A tyrosine, flanked by oily side chains and charged neighbors, marks a mostly helical face of the target, a bacterial PIN domain-containing protein. The starting minibinder, 94 residues long, lays its second and third helices across this face. All structures and effects here come from computation, and none is measured in the laboratory.

Target: MSGGKILYDTSVYIEVLRSKSFAQAFRSRYEADIPITFFSSVVIQELLAGATDRLKQAVVEGLYRPFVRNGRIVTPTHSAWEEAGRLLGVMRGQRKDQGDRLTGSFVNDLLIALSARGVGAKVLTFNSHDFTLIRKYLVFSLEILKA

Starting binder: DDDDLSYLIAEVYSDLKNLYDYLEKNADDDDVELLLIVLEFNLLFVNALGKKKKDSDDDDDDDDDDDDADEAYKAALEELKEFIKEYQEILEEL

The predicted pose of the binder on its target:
């Protein structure tokens, strides 16, 4: 299933920034896995949208720019966008009491999963809620982290 | 090429030490602590690619892999150099 590549979703990077104890505990895994780590352009967009001043923008840029410079950015293809739309239609048709869950942030998580599958990467996330729902409709490699 | 890389490494780590020492001394400020965390993660990125380079320097046959590892490590060093400059500018505004 996994091709040896990994991709952290937005929730992991947010935890790095908001929890010193997690950032310290995560360092050894992050360093060990850097040769196989990719960064999603969707995650970049979500992190930058939360960065409301120049300092916060520089913080977020420091997380992803090494991956830009090293050619490690994963971006949803046209086909990934089409498949996301089709899956959302199926989900909405089947889940009349779950329409509130299919938010813009959920659409981003779906795009992350589709783009990770497209390059053979495992998604690592704290967001079990969105990704376990996505897993009901899409086969992809997933690891739910615990803080 | 080896001399150029050695000069880049020395320049980057000299600048890094100065910035790191300042950030550590002032890390009780929440904003400075964020900059320190991310600087440390950038250093992990560079270190991990440096370890990969050492593993590939055992003088085996595959020259293509050695060139790619050198390029990745050099790119990570160049990015860290740019990052140090940007953080220094931000700190001057604080």
């Amino acid at each position: 299933m996994s091709g040896g590549k990994i991709l952290y979703d937005t929730s992991v990077y947010i935890e790095v920034l908001r929890s010193k104890s997690f950032a310290q505990a995560f360092r050894s895994r992050y360093e060990a896995d850097i040769p196989i780590t990719f960064f999603s352009s969707v995650v970049i967009q979500e992190l930058l949208a939360g960065a409301t001043d120049r300092l916060k923008q520089a913080v977020v840029e420091g997380l992803y720019r090494p991956f830009v410079r090293n050619g490690r950015i994963v971006t949803p293809t046209h086909s990934a966008w089409e498949e996301a739309g089709r899956l959302l239609g199926v989900m909405r048709g089947q889940r009349k009491d779950q329409g509130d869950r299919l938010t813009g942030s959920f659409v981003n998580d779906l795009l992350i999963a589709l783009s990770a599958r497209g390059v053979g990467a495992k998604v690592l996330t704290f967001n079990s809620h969105d990704f376990t729902l996505i897993r009901k409709y899409l086969v992809f490699s997933l690891e739910i982290l615990k803080a | 090429d080896d001399d150029d890389l050695s000069y880049l490494i020395a320049e980057v780590y000299s600048d890094l030490k100065n910035l790191y020492d300042y950030l550590e001394k002032n890390a009780d400020d929440d904003d400075v602590e964020l900059l320190l965390i991310v600087l440390e993660f950038n250093l992990l990125f560079v270190n991990a690619l440096g370890k990969k380079k050492k593993d590939s320097d055992d003088d085996d046959d595959d020259d293509d892999d050695d060139d790619d590892a050198d390029e990745a490590y050099k790119a990570a060093l160049e990015e860290l150099k740019e990052f140090i400059k940007e953080y220094q500018e931000i700190l001057e505004e604080l």

Each round makes replacements in the binder and is compared with the incumbent, the best design so far.

## Round 1

F41A+K51R+A72R replaces a ring packed on target V16, F26, R27 and Y30, a lysine paired with target E31, and an alanine grazing target N70. The set is expected to reduce affinity and is dropped. R51 keeps the salt bridge, but A41 scarcely reaches target Y30, and R72 approaches the target's own R72. Lost packing and charge repulsion may both contribute.

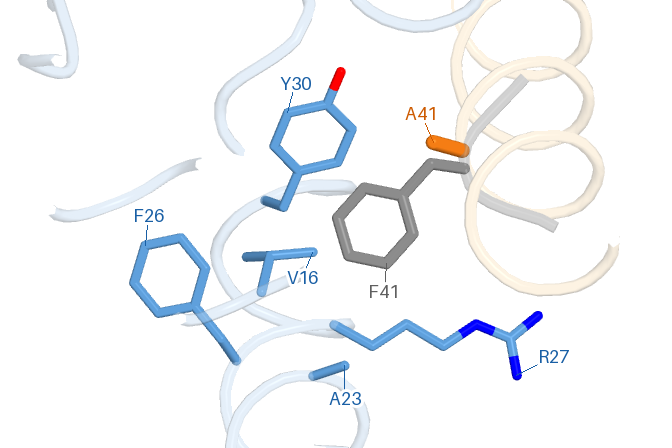
F41A with target V16, F26, R27 and Y30, showing the old side chain in gray, the new in orange and the target in blue. Throughout, dashed lines are the polar contacts of just the one model drawn; a bond that most other predictions lack is treated as absent in the text.

## Round 2

In F45W+I90L+E93R, the outgoing F45 rests on target I34, P66, F67 and N70, I90 rests on target L55, and E93 pairs with target R54. Affinity is expected to stay about level, so the incumbent remains. W45 keeps the packing and adds a hydrogen bond to target Y30, while L90 loosens and R93 finds no steady partner. Gains and losses may cancel.

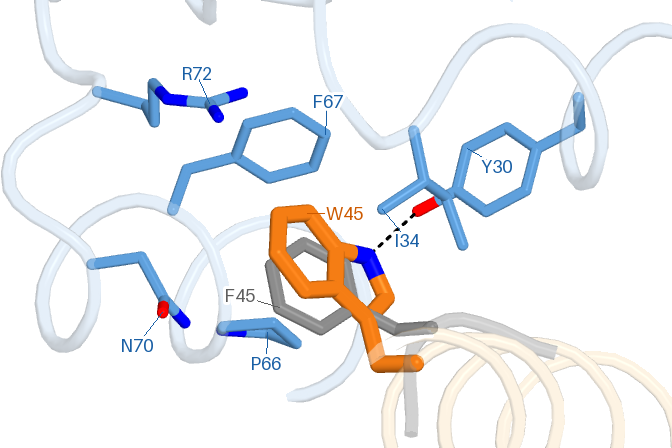
F45W with target Y30, I34, P66, F67 and N70.

## Round 3

L34N+F45W+I90K repeats the tryptophan and replaces L34, which touches target L17 and K56, and I90, on target L55. This is expected to reduce affinity and is not kept. W45 sits as before, N34 hydrogen-bonds to the backbone of target L17, and K90 shifts to target A58. Polar groups may be costly beside these oily residues.

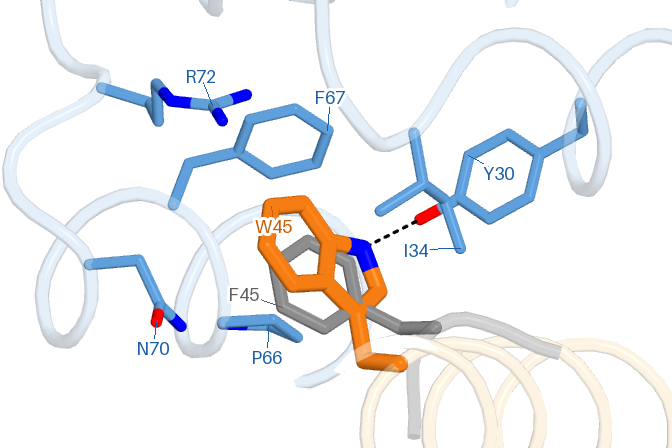
F45W beside target Y30, I34, P66 and F67.

## Round 4

L35F+F45Y+K51I changes the leucine on target L55, the ring by target P66 and the partner of target E31. Reduced affinity is expected, and the incumbent stands. Y45 hydrogen-bonds to target N70, but F35 only brushes target V59, I51 cannot form a salt bridge, and binder Y87 leaves target A58. These losses plausibly outweigh the new bond.

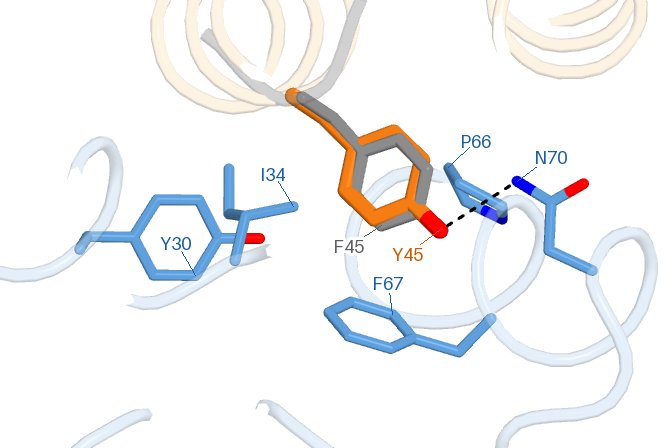
F45Y with target I34, P66, F67 and N70.

## Round 5

F41M+A75S+F83Y alters the ring by target F26, an alanine grazing target R69 and N70, and a ring on target G62. The combination is expected to reduce affinity sharply and is discarded. M41 reaches target V16, Y30 and L63 but misses F26 and R27, while S75 and Y83 make no steady contact. A flexible methionine probably substitutes poorly for a broad ring, though the blame may be shared.

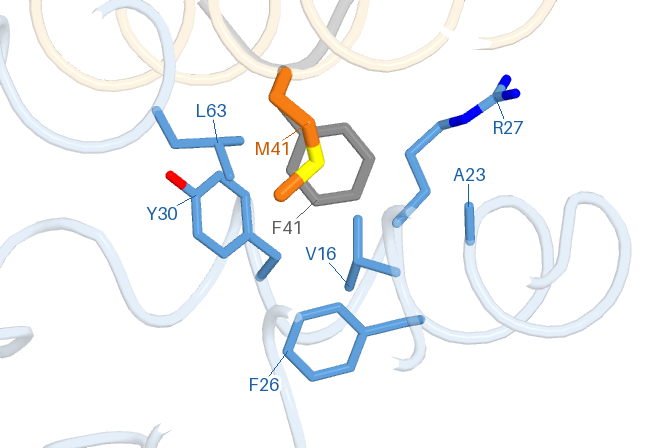
F41M with target V16, F26, R27, Y30 and L63.

## Round 6

L35F+I37Q+E78L again replaces the leucine on target L55, along with I37, lightly touching target V16 and A23, and E78, near target R69. The incumbent stays, as the set is expected to reduce affinity. L78 packs on target R69, but Q37 only skims the surface. As in round 4, F35 leaves target L55 and binder Y87 leaves target A58, suggesting that the bulky ring disturbs the local fit.

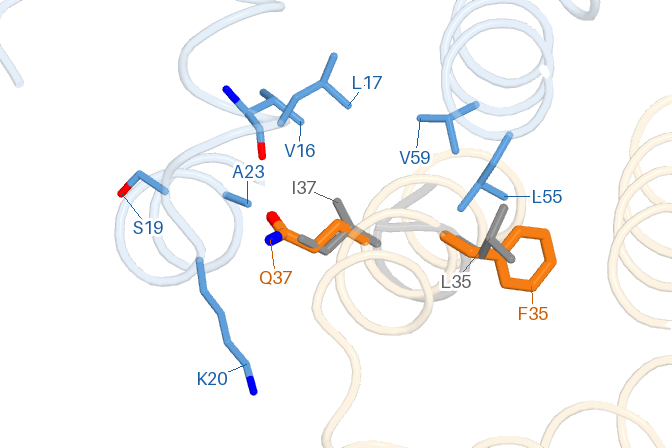
I37Q and L35F with target V16, A23, L55 and V59.

## Round 7

L35N+V38A+F45R replaces the side chains on target L55, on target V59, G62 and L63, and around target P66. It is expected to reduce affinity greatly and is set aside. The model cannot place the binder reliably, so new contacts are unknown. Removing so much hydrophobic surface at once is a plausible cause.

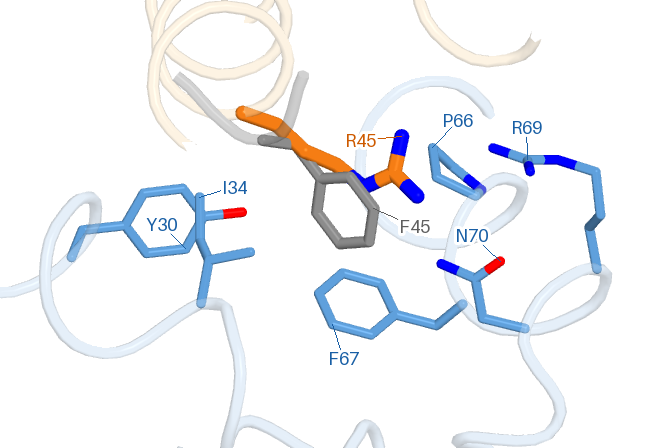
F45R with target Y30, I34, P66 and F67.

## Round 8

L34A+V38A+E93D shortens the residues touching target L17 and K56, target V59, G62 and L63, and target R54, respectively. Affinity is expected to change little, and the incumbent is retained. Both alanines pack on target V59, and A38 still reaches L63, while D93 loses the salt bridge. Small nonpolar residues seem tolerable here, so V38A alone is unlikely to explain round 7.

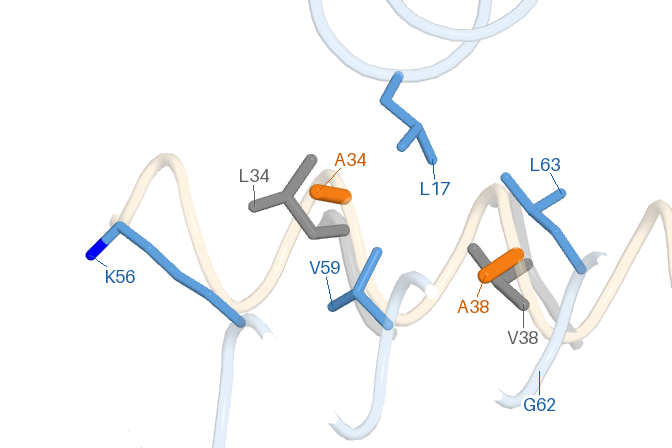
V38A and L34A with target L17, K56, V59, G62 and L63.

## Round 9

K52Q+F83L+E93D replaces a lysine near target R72, the ring on target G62 and the glutamate paired with target R54. The set is expected to enhance affinity and becomes the incumbent. Q52 brushes target P35, L83 lightly meets target G62 and R65, and D93 has no steady partner. Binder L49 gains target I34, while K51 loses its salt bridge. Relief of repulsion at 52 may help, but no replacement is tested alone.

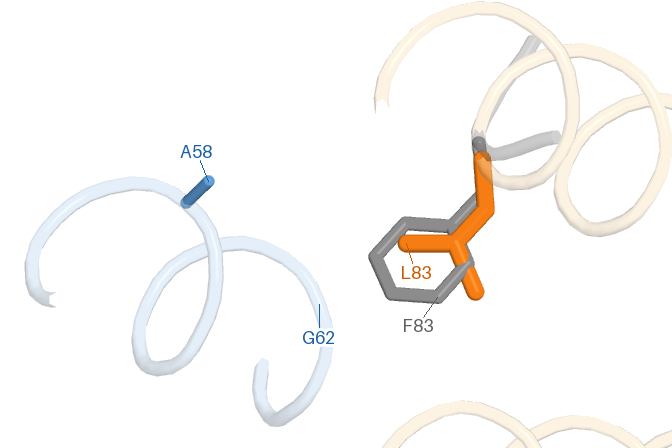
F83L with target A58 and G62.

## Round 10

E40D+I90L+D93E changes the partner of target R27, the isoleucine now on target L55 and A58, and the unengaged aspartate. An expected reduction in affinity leaves the incumbent in place. D40 keeps its salt bridge, E93 regains target R54, and L90 packs on target R54 and L55. Those contacts do not explain the result, though packing lost at binder F41, L44 and A48 might.

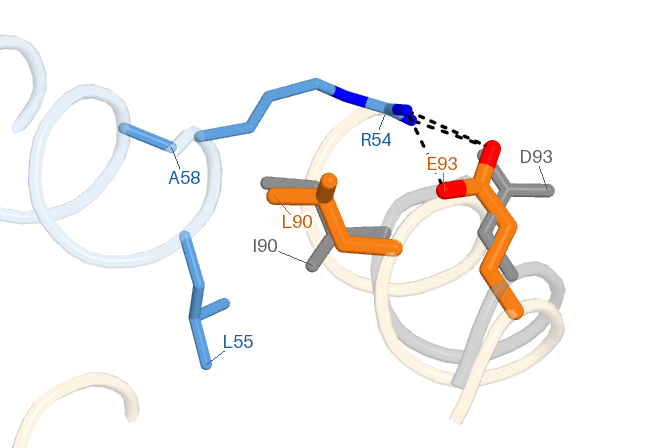
I90L and D93E with target R54, L55 and A58.

## Round 11

E40D+L83F+I84K again shortens the partner of target R27, and replaces L83, grazing target G62 and R65, and I84, which has no steady target contact. These are expected to reduce affinity substantially and are dropped. D40 stays paired, F83 packs on target G62, and K84 remains unengaged, while binder D31 and L34 lose target K56. The lysine might unsettle the binder's own fold, something the contacts cannot establish.

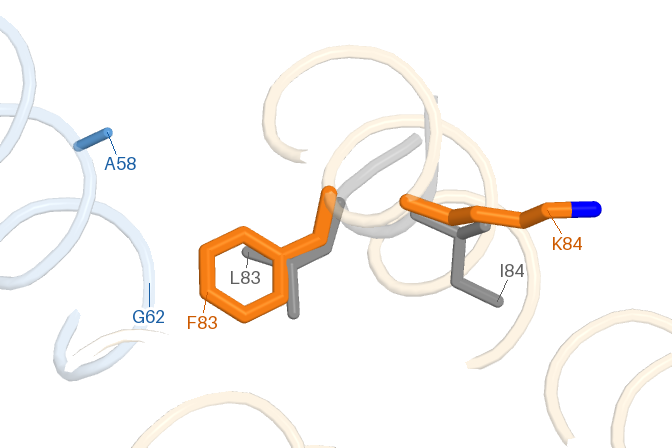
L83F and I84K with target A58 and G62.

## Round 12

D31E+E40Q+A72G replaces the acids paired with target K56 and R27 and the alanine by target N70. Affinity is expected to hold roughly steady, so nothing is carried forward. Binder E31 loses its salt bridge and nears target D53, Q40 hydrogen-bonds to target R27, and the G72 backbone bonds to target N70. The new bonds and a restored K51 salt bridge may offset the losses.

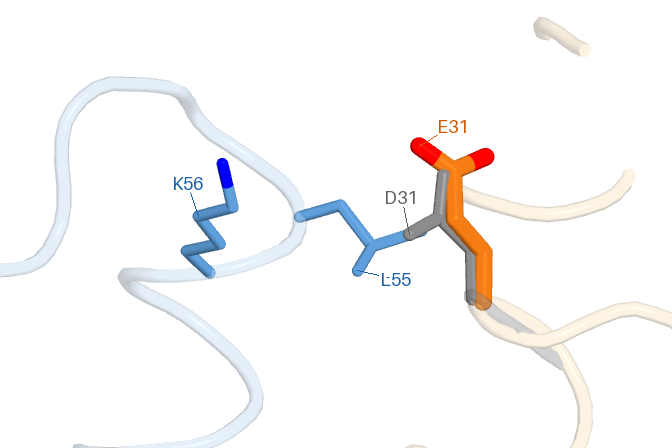
D31E with target L55 and K56.

## Round 13

F41V+F45S+Q52S replaces the rings by target F26 and F67, plus the glutamine brushing target P35. A large reduction in affinity is expected, and the incumbent stays. V41 retains only target Y30, S45 grazes target I34 and P66, and S52 loses touch. The small side chains probably leave the hydrophobic surface underfilled.

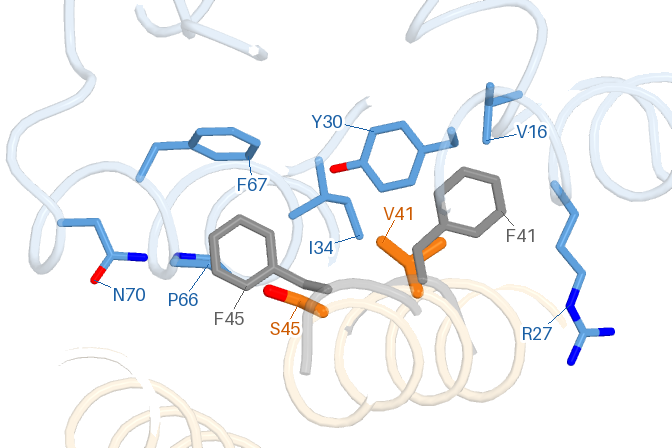
F41V and F45S with target V16, Y30, I34, P66 and F67.

## Round 14

L35Q+A76I+E79Q changes the leucine on target L55, an alanine near target N70, and the glutamate bridging target R65 and R69. The trio is expected to reduce affinity and is not adopted. I76 packs on target N70, but Q35 makes only glancing contact and Q79 rests on target R69 without either salt bridge. Neutralizing the acid between these arginines is a likely cost, as is the weaker packing at 35.

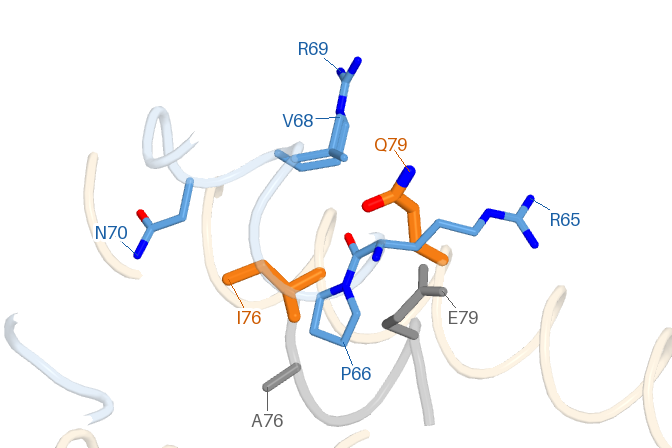
E79Q and A76I with target R65, P66, R69 and N70.

## Round 15

A48S+A72R+A76T replaces an alanine on target E31 and I34 and the alanines grazing target N70. This is expected to enhance affinity, and all three are kept. S48 stays on target I34, binder R72 packs on target N70, T76 brushes target P66, R69 and N70, and binder N47 gains a hydrogen bond to target E31. Better coverage of this polar edge may be responsible. A72R also appears in the losing round 1, so its context seems to matter.

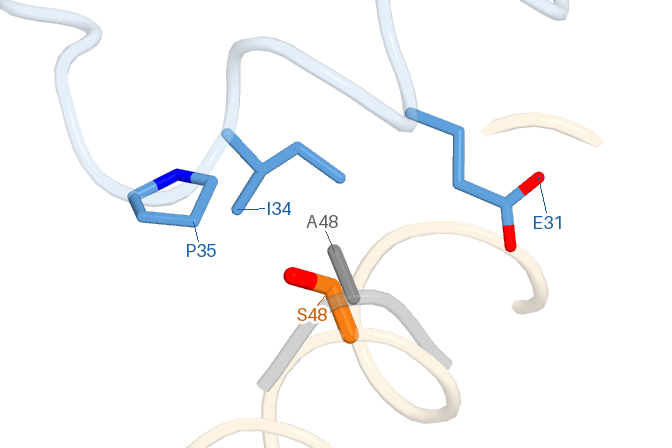
A48S with target E31, I34 and P35.

## What the predictions favor

The best design carries A48S+K52Q+A72R+A76T+F83L+E93D. It is expected to enhance affinity greatly over the start, and its interface is modelled with confidence.

Final binder: DDDDLSYLIAEVYSDLKNLYDYLEKNADDDDVELLLIVLEFNLLFVNSLGKQKKDSDDDDDDDDDDDDADERYKATLEELKELIKEYQEILEDL

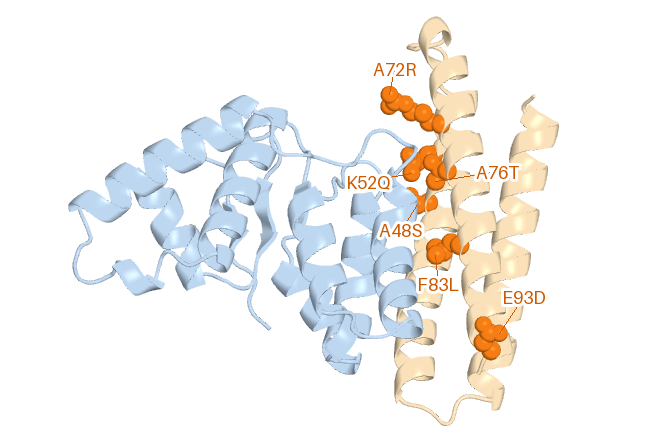
The final complex, with the target pale blue, the binder pale orange and side chains that differ from the start as orange spheres.

Because replacements come in groups, preferences at single positions are inferences. The predictions favor aromatic anchors on the binder's second helix: F41 against target V16, F26, R27 and Y30, and F45 against target I34, P66 and F67, where tryptophan can be tolerated. Nonpolar residues at 34, 35 and 38 cover target V59 and its neighbors. Alanine can serve at 34 and 38, whereas every set that replaces L35 fares worse.

Around this core, the favored design pairs E79 with target R65 and R69, and keeps E40 by target R27, though glutamine can be tolerated there. L83, Y87 and I90 line the target helix from R54 to R65. Polar residues at 48, 52, 72 and 76 suit the edge, and the salt bridge from 93 seems optional. The predictions argue against shrinking either aromatic anchor, putting a bulky or polar residue at 35, neutralizing E79, and placing positive charge close to target R72.